# Reviewing a nanobody designed against a bacterial DUF1353 protein

The binder covered a mixed surface of a bacterial DUF1353 domain-containing protein. Strands and loops offered aromatic, aliphatic and proline side chains along with exposed backbone, and a neighbouring helical region added polar and charged groups. Every structure and binding outcome here came from computation, with no experimental measurement behind it.

Target sequence: MKYSIKLRPAEQDGYWILEEPFTYEDITVPAGFISDLSSIPWGFQWLIPKGGPKAAAAIVHDYLYQTGKVSRKEADEIFLKIMREQDVAAWKRYAMYGAVRLFGSTFYAA

Starting nanobody, 118 residues: QVQLVESGGGLVQPGGSLRLSCVDSRSLISENQTNWYRQAPGKERELVAALLVRGGTVYADSVKGRFTISRDNAKNTVYLQMRDLKPEDTAVYYCNLLYFDEPGDTPWGQGTQVTVSS

In silico complex, binder last:
């Protein structure tokens, strides 16, 4: 199943706005949520497809990091799980997962 | 059901200023993103400003440099300071708190009317 996520770029550079609620399992990211993708370390953000269904993993990850609804480890595991479900290449999804496991604590629910 | 209460609107002349307030009875403003929207008659509701949990701010191009969003956590209030008001700013203004614990079904409040006319 492909996820349908509706993002638009904010007028301010580097920010994305969720136009409709997005639900993954029991997690709902509310419409109007704004992300700068800061939960993904800067050196790895170029790997994130923007504006497409594959952006869902990054948006859910940033939401969970900002809110602290689950542990950081759980948020990182959900990130990997969504990327796998969207057929993100193994090298890419494990590189991004490794990045958030190693460097993500600075951005988690801070 | 928790409700946000908007206030501070009114009638003002062009070039004037108003400060809108959004008070959250559950004291959750510091834990959540707050968005200000406006809706003019016959138009769709549009995002005006947002205050992110980490303090970042986002503005529509039409209000940049004139509007400032801020919060006072001790008062559980988010503000929209509007300066240099123009007739095209006339609208009902709504705040919307993105409740991360109860996402999705937060109804819109009544809003506060801002009317800019000579």
């Amino acid at each position: 199943m492909k996820y349908s996520i509706k993002l638009r770029p904010a007028e301010q550079d580097g920010y994305w706005i969720l136009e409709e609620p997005f639900t993954y399992e029991d997690i709902t990211v509310p419409a109007g949520f704004i992300s700068d993708l800061s939960s993904i370390p800067w050196g790895f953000q170029w790997l994130i497809p923007k504006g497409g269904p594959k952006a869902a993993a990054a948006i859910v990850h940033d939401y969970l990091y900002q809110t602290g609804k689950v542990s950081r480890k759980e948020a990182d595991e959900i990130f990997l799980k969504i990327m796998r479900e969207q057929d993100v290449a193994a090298w890419k999804r494990y590189a991004m997962y490794g990045a958030v496991r190693l460097f993500g604590s600075t951005f988690y629910a801070a | 059901q928790v409700q946000l209460v908007e206030s501070g609107g009114g009638l003002v002349q062009p070039g004037g200023s108003l400060r809108l307030s959004c008070v959250d009875s559950r004291s959750l403003i510091s834990e959540n993103q707050t968005n200000w929207y406006r809706q003019a008659p016959g138009k769709e509701r549009e995002l005006v400003a947002a205050l992110l949990v980490r303090g970042g701010t986002v503005y529509a191009d039409s209000v940049k440099g004139r509007f400032t969003i801020s919060r006072d956590n001790a008062k559980n209030t988010v503000y929209l300071q509007m300066r240099d008001l123009k007739p095209e700013d006339t609208a009902v203004y709504y705040c919307n708190l993105l409740y991360f614990d109860e996402p999705g079904d937060t109804p819109w409040g009544q809003g506060t009317q801002v009317t800019v006319s000579s």

Numbering runs sequentially along each chain and follows no antibody scheme. Replacements were always in the binder, and each variant was built on and compared with the working design, the best one so far.

## Asparagine in place of Thr106

Thr106, in CDR3, had no steady contact with the target. Set against the starting design, the asparagine variant was predicted to be an equivalent binder. Asn106 made no steady contact either, so this polar exchange probably lay outside the interface. Threonine stayed.

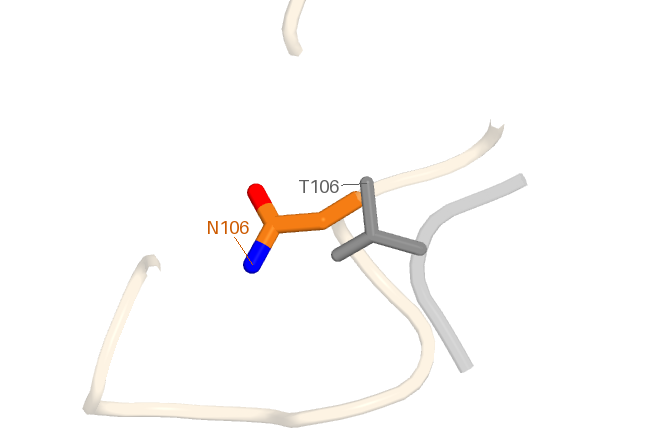
Asparagine in place of Thr106, with the old side chain gray, the new one orange and no target residue (blue in other close-ups) near enough to draw. In every panel, a dashed line is a polar contact in that particular model; only those that persist from model to model count as bonds in the text.

## Asparagine in place of Gly56, phenylalanine in place of Tyr59, leucine in place of Gly104

Neither Gly56 in CDR2 nor Gly104 in CDR3 touched the target steadily, while Tyr59 in CDR2 grazed its Glu11 and Gln12. With all three replacements introduced, predicted affinity rose, and this became the working design.

Asn56 hydrogen-bonded to the target's Tyr15, Phe59 made a backbone hydrogen bond with Gln12, and Leu104 packed against Pro21 and Thr28. The binder's Val58 lost contact with Ile34. Giving both glycines side chains plausibly widened the interface, though no single replacement could be credited.

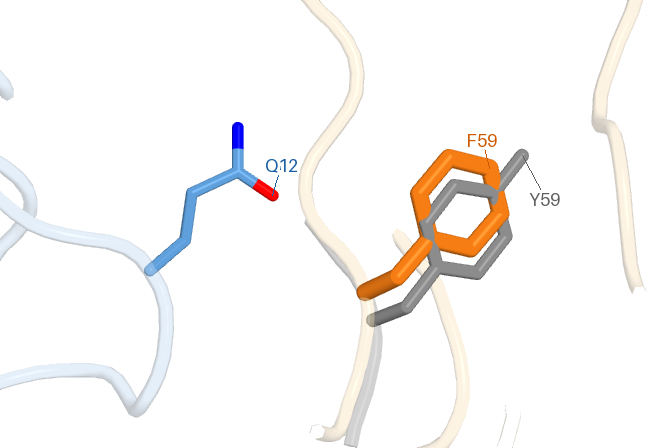
Phenylalanine in place of Tyr59, with the target's Gln12.

## Phenylalanine in place of Leu98

Leu98, in CDR3, rested on the target's Pro30, Gly32 and Phe33. The prediction marked the phenylalanine variant as a worse binder. The ring reached Pro30, Ala31 and Gly32 but no longer Phe33, suggesting that branched leucine fitted this patch better than a flat aromatic. Leucine was kept.

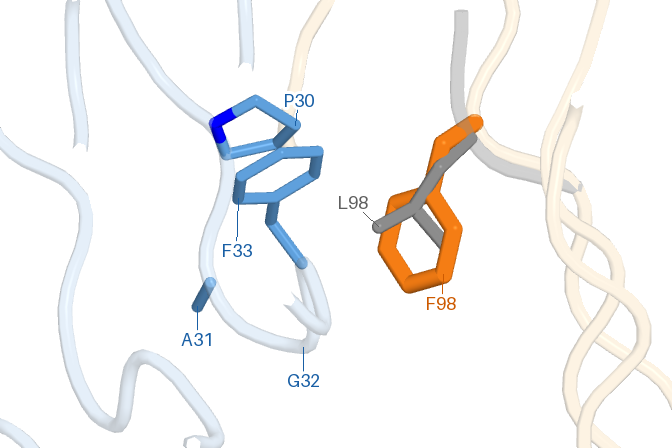
Phenylalanine in place of Leu98, with the target's Pro30, Ala31, Gly32 and Phe33.

## Tyrosine in place of Phe100

Phe100, in CDR3, lay against the target's Tyr63 and Thr67 and made a backbone hydrogen bond with Lys69. Adding tyrosine was expected to leave binding about the same. The packing survived, the backbone bond shifted to Tyr63, and the binder's Pro103 picked up Thr28. The shared ring apparently mattered more than the hydroxyl. Phenylalanine remained.

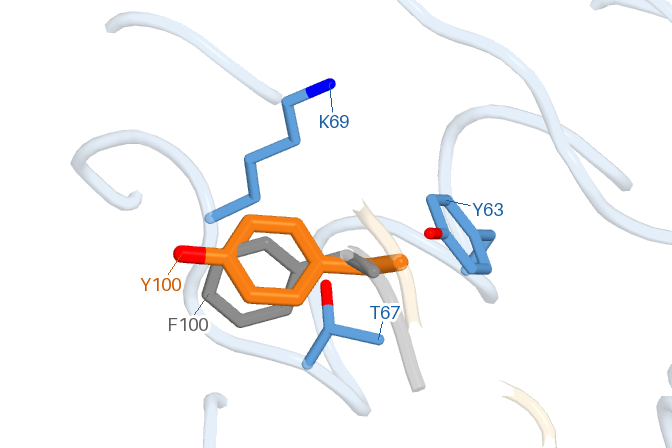
Tyrosine in place of Phe100, with the target's Tyr63, Thr67 and Lys69.

## Aspartate in place of Leu98, lysine in place of Phe100, isoleucine in place of Leu104

These CDR3 residues covered the target's Pro30, Gly32 and Phe33 (Leu98), Tyr63 and Thr67 (Phe100), and Pro21 and Thr28 (Leu104). When the replacements entered the working design, predicted binding was greatly weakened, and they were dropped. No reliable bound arrangement emerged. Putting two charges where nonpolar groups had packed was a likely cause, although the effects were not separated.

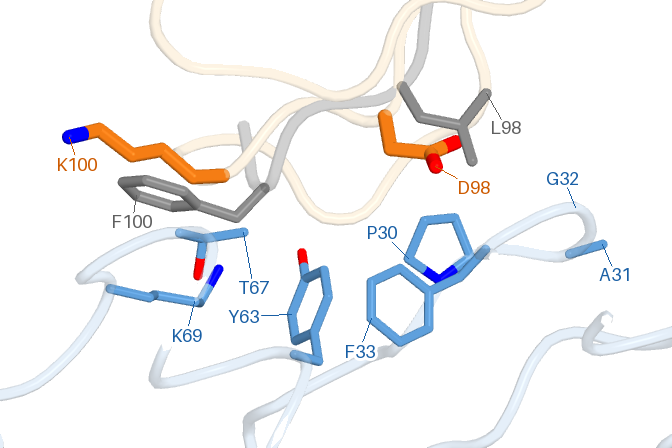
Lysine in place of Phe100 and aspartate in place of Leu98, with the target's Pro30 to Phe33, Tyr63, Thr67 and Lys69.

## Tyrosine in place of Leu52 and Arg54, lysine in place of Phe59

In CDR2, Leu52 sat on the target's Tyr15 and Ile34, and Phe59 made its backbone bond with Gln12. Arg54 formed a salt bridge with Asp62, hydrogen-bonded to Ser38 and the Phe107 backbone, and leaned on Gln66.

This variant was predicted to be a far weaker binder and was discarded. It could not be placed on the target with confidence. Tyrosine cannot supply arginine's charge, and two new rings may have crowded the site.

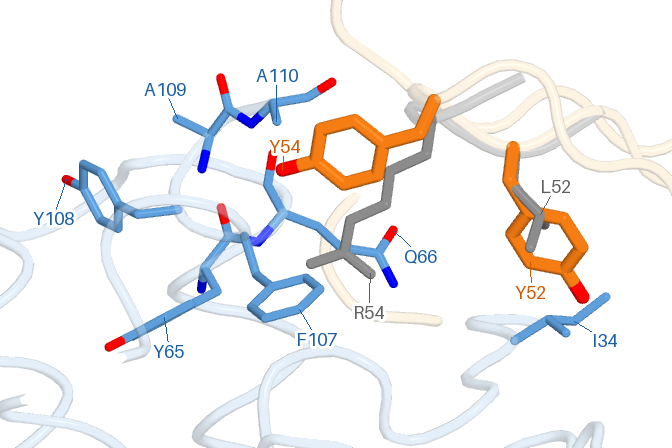
Tyrosine in place of Arg54 and Leu52, laid onto the earlier design's pose, with target residues including Ile34, Tyr65, Gln66 and Phe107.

## Isoleucine in place of Val58

Val58, in CDR2, packed against the target's Gln12 and Tyr15. With isoleucine introduced, computed affinity fell. Ile58 kept both contacts and added Ile34, but the binder's Thr57 and Phe59 lost their backbone hydrogen bonds with Gln12. The extra carbon may have nudged that backbone out of alignment, so valine was retained.

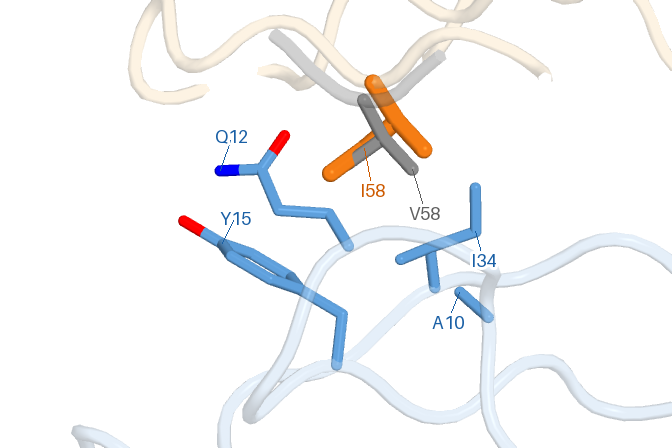
Isoleucine in place of Val58, with the target's Ala10, Gln12, Tyr15 and Ile34.

## Glutamine in place of Val58

The same valine, resting on the target's Gln12 and Tyr15, became glutamine. The model rated this a much worse binder and found no dependable pose. A longer, polar side chain probably suited neither the tight space nor the aromatic neighbour. Valine stayed.

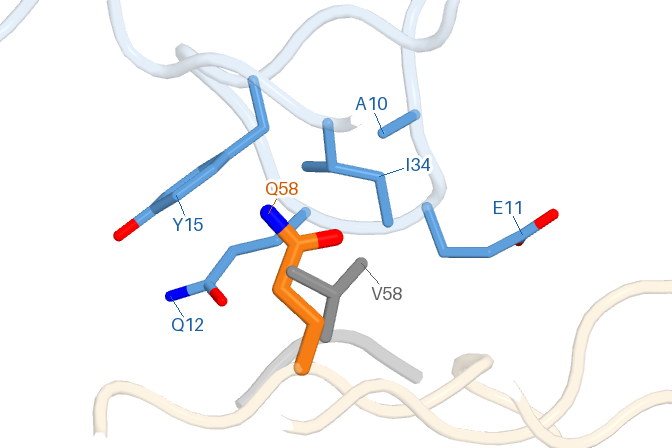
Glutamine in place of Val58, with the target's Ala10, Glu11, Gln12, Tyr15 and Ile34.

## Aspartate in place of Tyr99

Tyr99, in CDR3, had no steady target contact. Adding aspartate was expected to tighten binding, and the variant became the working design. Asp99 made no steady contact either, but the binder's Pro103 gained packing against the target's Thr28 and Pro30. An indirect effect on loop shape was possible, though the contacts did not establish the cause.

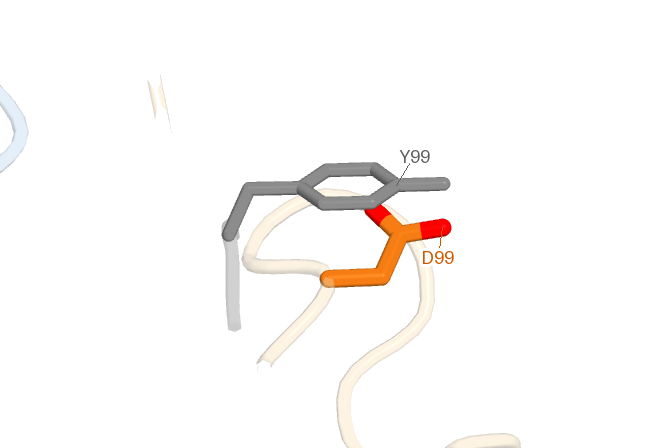
Aspartate in place of Tyr99, with no target residue near enough to draw.

## Tryptophan in place of Val58, asparagine in place of Phe59, glutamine in place of Asp101

Val58 now touched the target's Tyr15, Phe59 made its backbone bond with Gln12, and Asp101 in CDR3 formed a salt bridge with Lys69. When these replacements were introduced, modelled binding weakened, and none was kept.

Trp58 spread across the target's Ala10, Tyr15, Ile17 and Ile34, and the binder's Leu47 reached Ile17. However, Asn59 had no steady partner and Gln101 only brushed Lys69. The binder's Leu52 also left Tyr15, and its Asp61 lost a backbone bond with Glu11. The added packing apparently could not offset these losses.

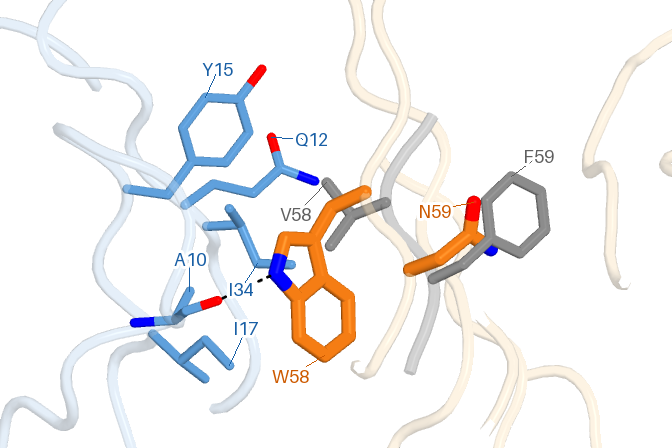
Tryptophan in place of Val58 and asparagine in place of Phe59, with the target's Ala10, Gln12, Tyr15, Ile17 and Ile34.

## Methionine in place of Leu52, serine in place of Arg54, leucine in place of Asn56

Leu52 lay on the target's Tyr15 and Ile34, and Asn56 hydrogen-bonded to Tyr15. Arg54 now paired with both Asp36 and Asp62, besides contacting Ser38, Gln66 and Phe107.

Against the working design, this variant was a weaker predicted binder and was set aside. Met52 and Leu56 made only glancing contacts, and Ser54 made no steady ones. Short, neutral serine presumably could not sustain the arginine's network, but all three replacements may have contributed.

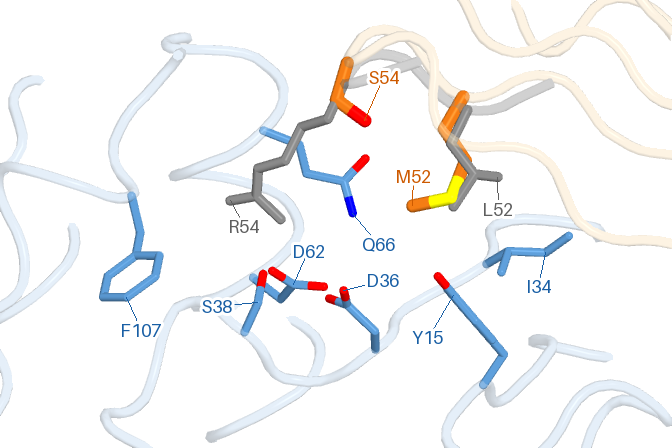
Serine in place of Arg54 and methionine in place of Leu52, with target residues including Tyr15, Ile34, Asp36, Ser38 and Asp62.

## Proline in place of Leu52, asparagine in place of Arg54, arginine in place of Thr57

Leu52 and Arg54 held those same contacts, and Thr57, also in CDR2, made a backbone hydrogen bond with the target's Gln12. With the three replacements introduced, predicted affinity dropped, so the working design stood.

Pro52 merely skimmed the target's Gln66, Asn54 packed against Ala110, and Arg57 hardly reached Gln12. The new arginine did not restore the salt bridges, suggesting that the charge needed the right placement.

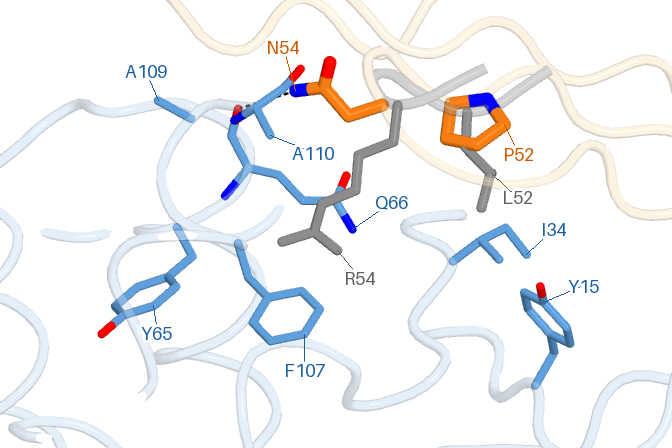
Asparagine in place of Arg54 and proline in place of Leu52, with target residues including Tyr15, Ile34, Gln66 and Ala110.

## Serine in place of Leu98

Leu98 still covered the target's Pro30, Gly32 and Phe33. The serine variant was computed to be a poorer binder and was not adopted. Ser98 touched that stretch only faintly. The binder's Asn35 lost its hydrogen bond to the Gly32 backbone, although Val58 regained Ile34. Serine was probably too small and polar to fill the space.

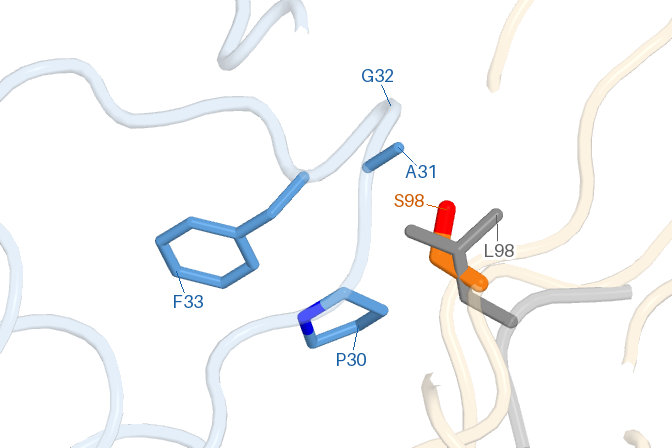
Serine in place of Leu98, with the target's Pro30, Ala31, Gly32 and Phe33.

## Glutamate in place of Leu98

Here the leucine on the target's Pro30, Gly32 and Phe33 gave way to an acid. Adding glutamate was expected to make binding much weaker. Glu98 packed only against Gly32, and shielding a carboxylate from water without a charged partner was probably costly. Leucine remained.

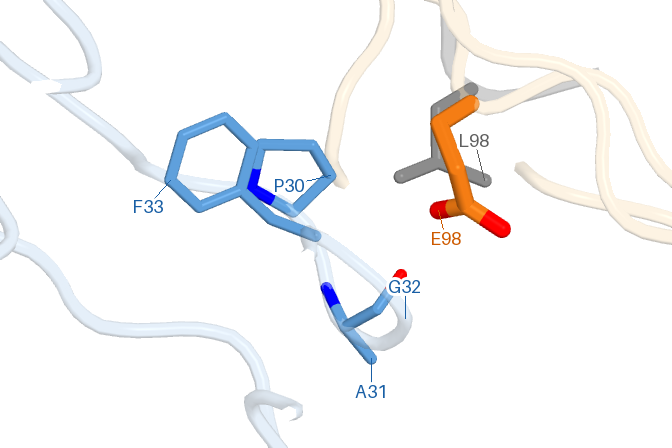
Glutamate in place of Leu98, with the target's Pro30, Ala31, Gly32 and Phe33.

## Proline in place of Asn56

Asn56 hydrogen-bonded to the target's Tyr15. When proline was introduced, predicted binding weakened, and asparagine was kept.

Pro56 scarcely touched Tyr15, and the binder's Gln33, in CDR1, lost its hold on the target's Phe33 and Ile34. In the framework, Leu47 gained contacts with the target's Glu11, while Glu46 approached that like charge. Proline's rigidity and lack of a polar side chain may have shifted the whole binder.

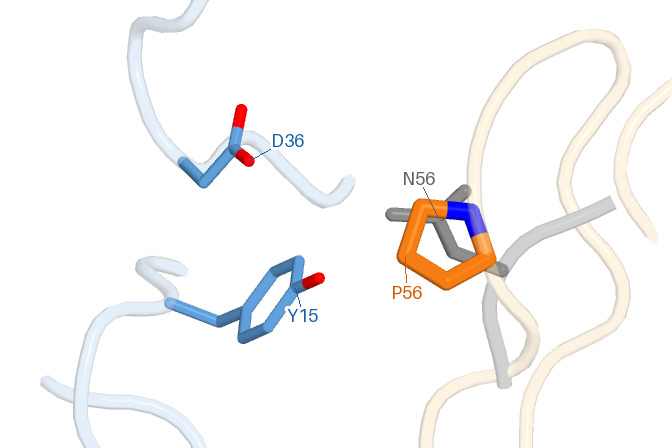
Proline in place of Asn56, with the target's Tyr15 and Asp36.

## Arginine in place of Asn56

The asparagine bonded to the target's Tyr15 became arginine. This variant was predicted to be a weaker binder and was not carried forward. Arg56 formed a salt bridge with the target's Asp36, but the binder's Arg54 lost Ser38 and Asp62, and its Gln33 lost Phe33. The two arginines probably competed for one acidic region.

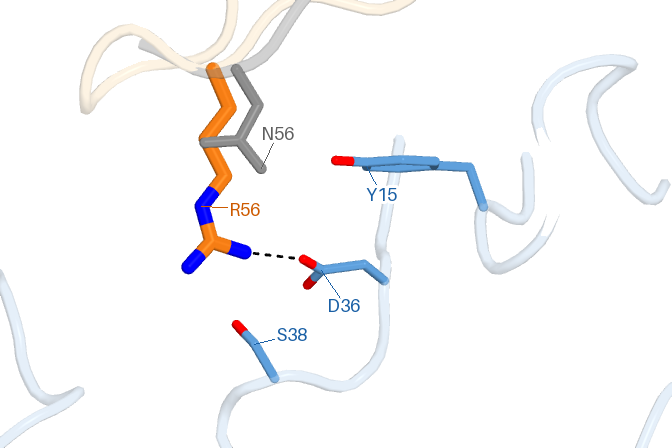
Arginine in place of Asn56, with the target's Tyr15, Asp36 and Ser38.

## The final design and what the target wanted

The best design carried Asn56, Phe59, Asp99 and Leu104. It was predicted to bind far better than the start, with moderate confidence in its interface.

Final sequence: QVQLVESGGGLVQPGGSLRLSCVDSRSLISENQTNWYRQAPGKERELVAALLVRGNTVFADSVKGRFTISRDNAKNTVYLQMRDLKPEDTAVYYCNLLDFDEPLDTPWGQGTQVTVSS

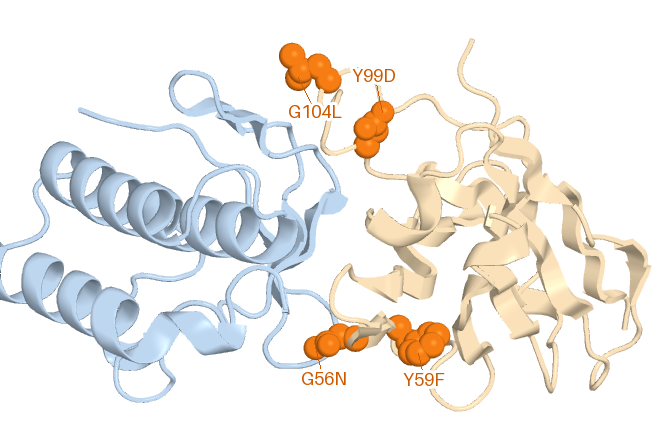
The final complex, with the target pale blue, the binder pale orange and side chains that differ from the start as orange spheres.

In CDR2, the predictions favored arginine at 54 facing the target's Asp36 and Asp62, and leucine at 52 on Tyr15 and Ile34, although neither was varied alone. They preferred a compact hydrogen-bonding asparagine at 56 and a small nonpolar valine at 58, with the backbone at 57 and 59 bonded to the target's Gln12. In CDR1, Gln33 and Asn35, never varied, bonded to the target's backbone around Gly32.

In CDR3, they favored leucine at 98 on the target's Pro30 to Phe33, and either phenylalanine or tyrosine at 100 against Tyr63 and Thr67. Asp101 paired with Lys69, Pro103 and Leu104 extended the packing, and aspartate was preferred to tyrosine at 99 without direct contact.

The predictions argued against polar, acidic or aromatic side chains at 98, anything larger than valine at 58, and proline or a second arginine at 56. New contacts tended not to pay when they displaced existing hydrogen bonds or salt bridges.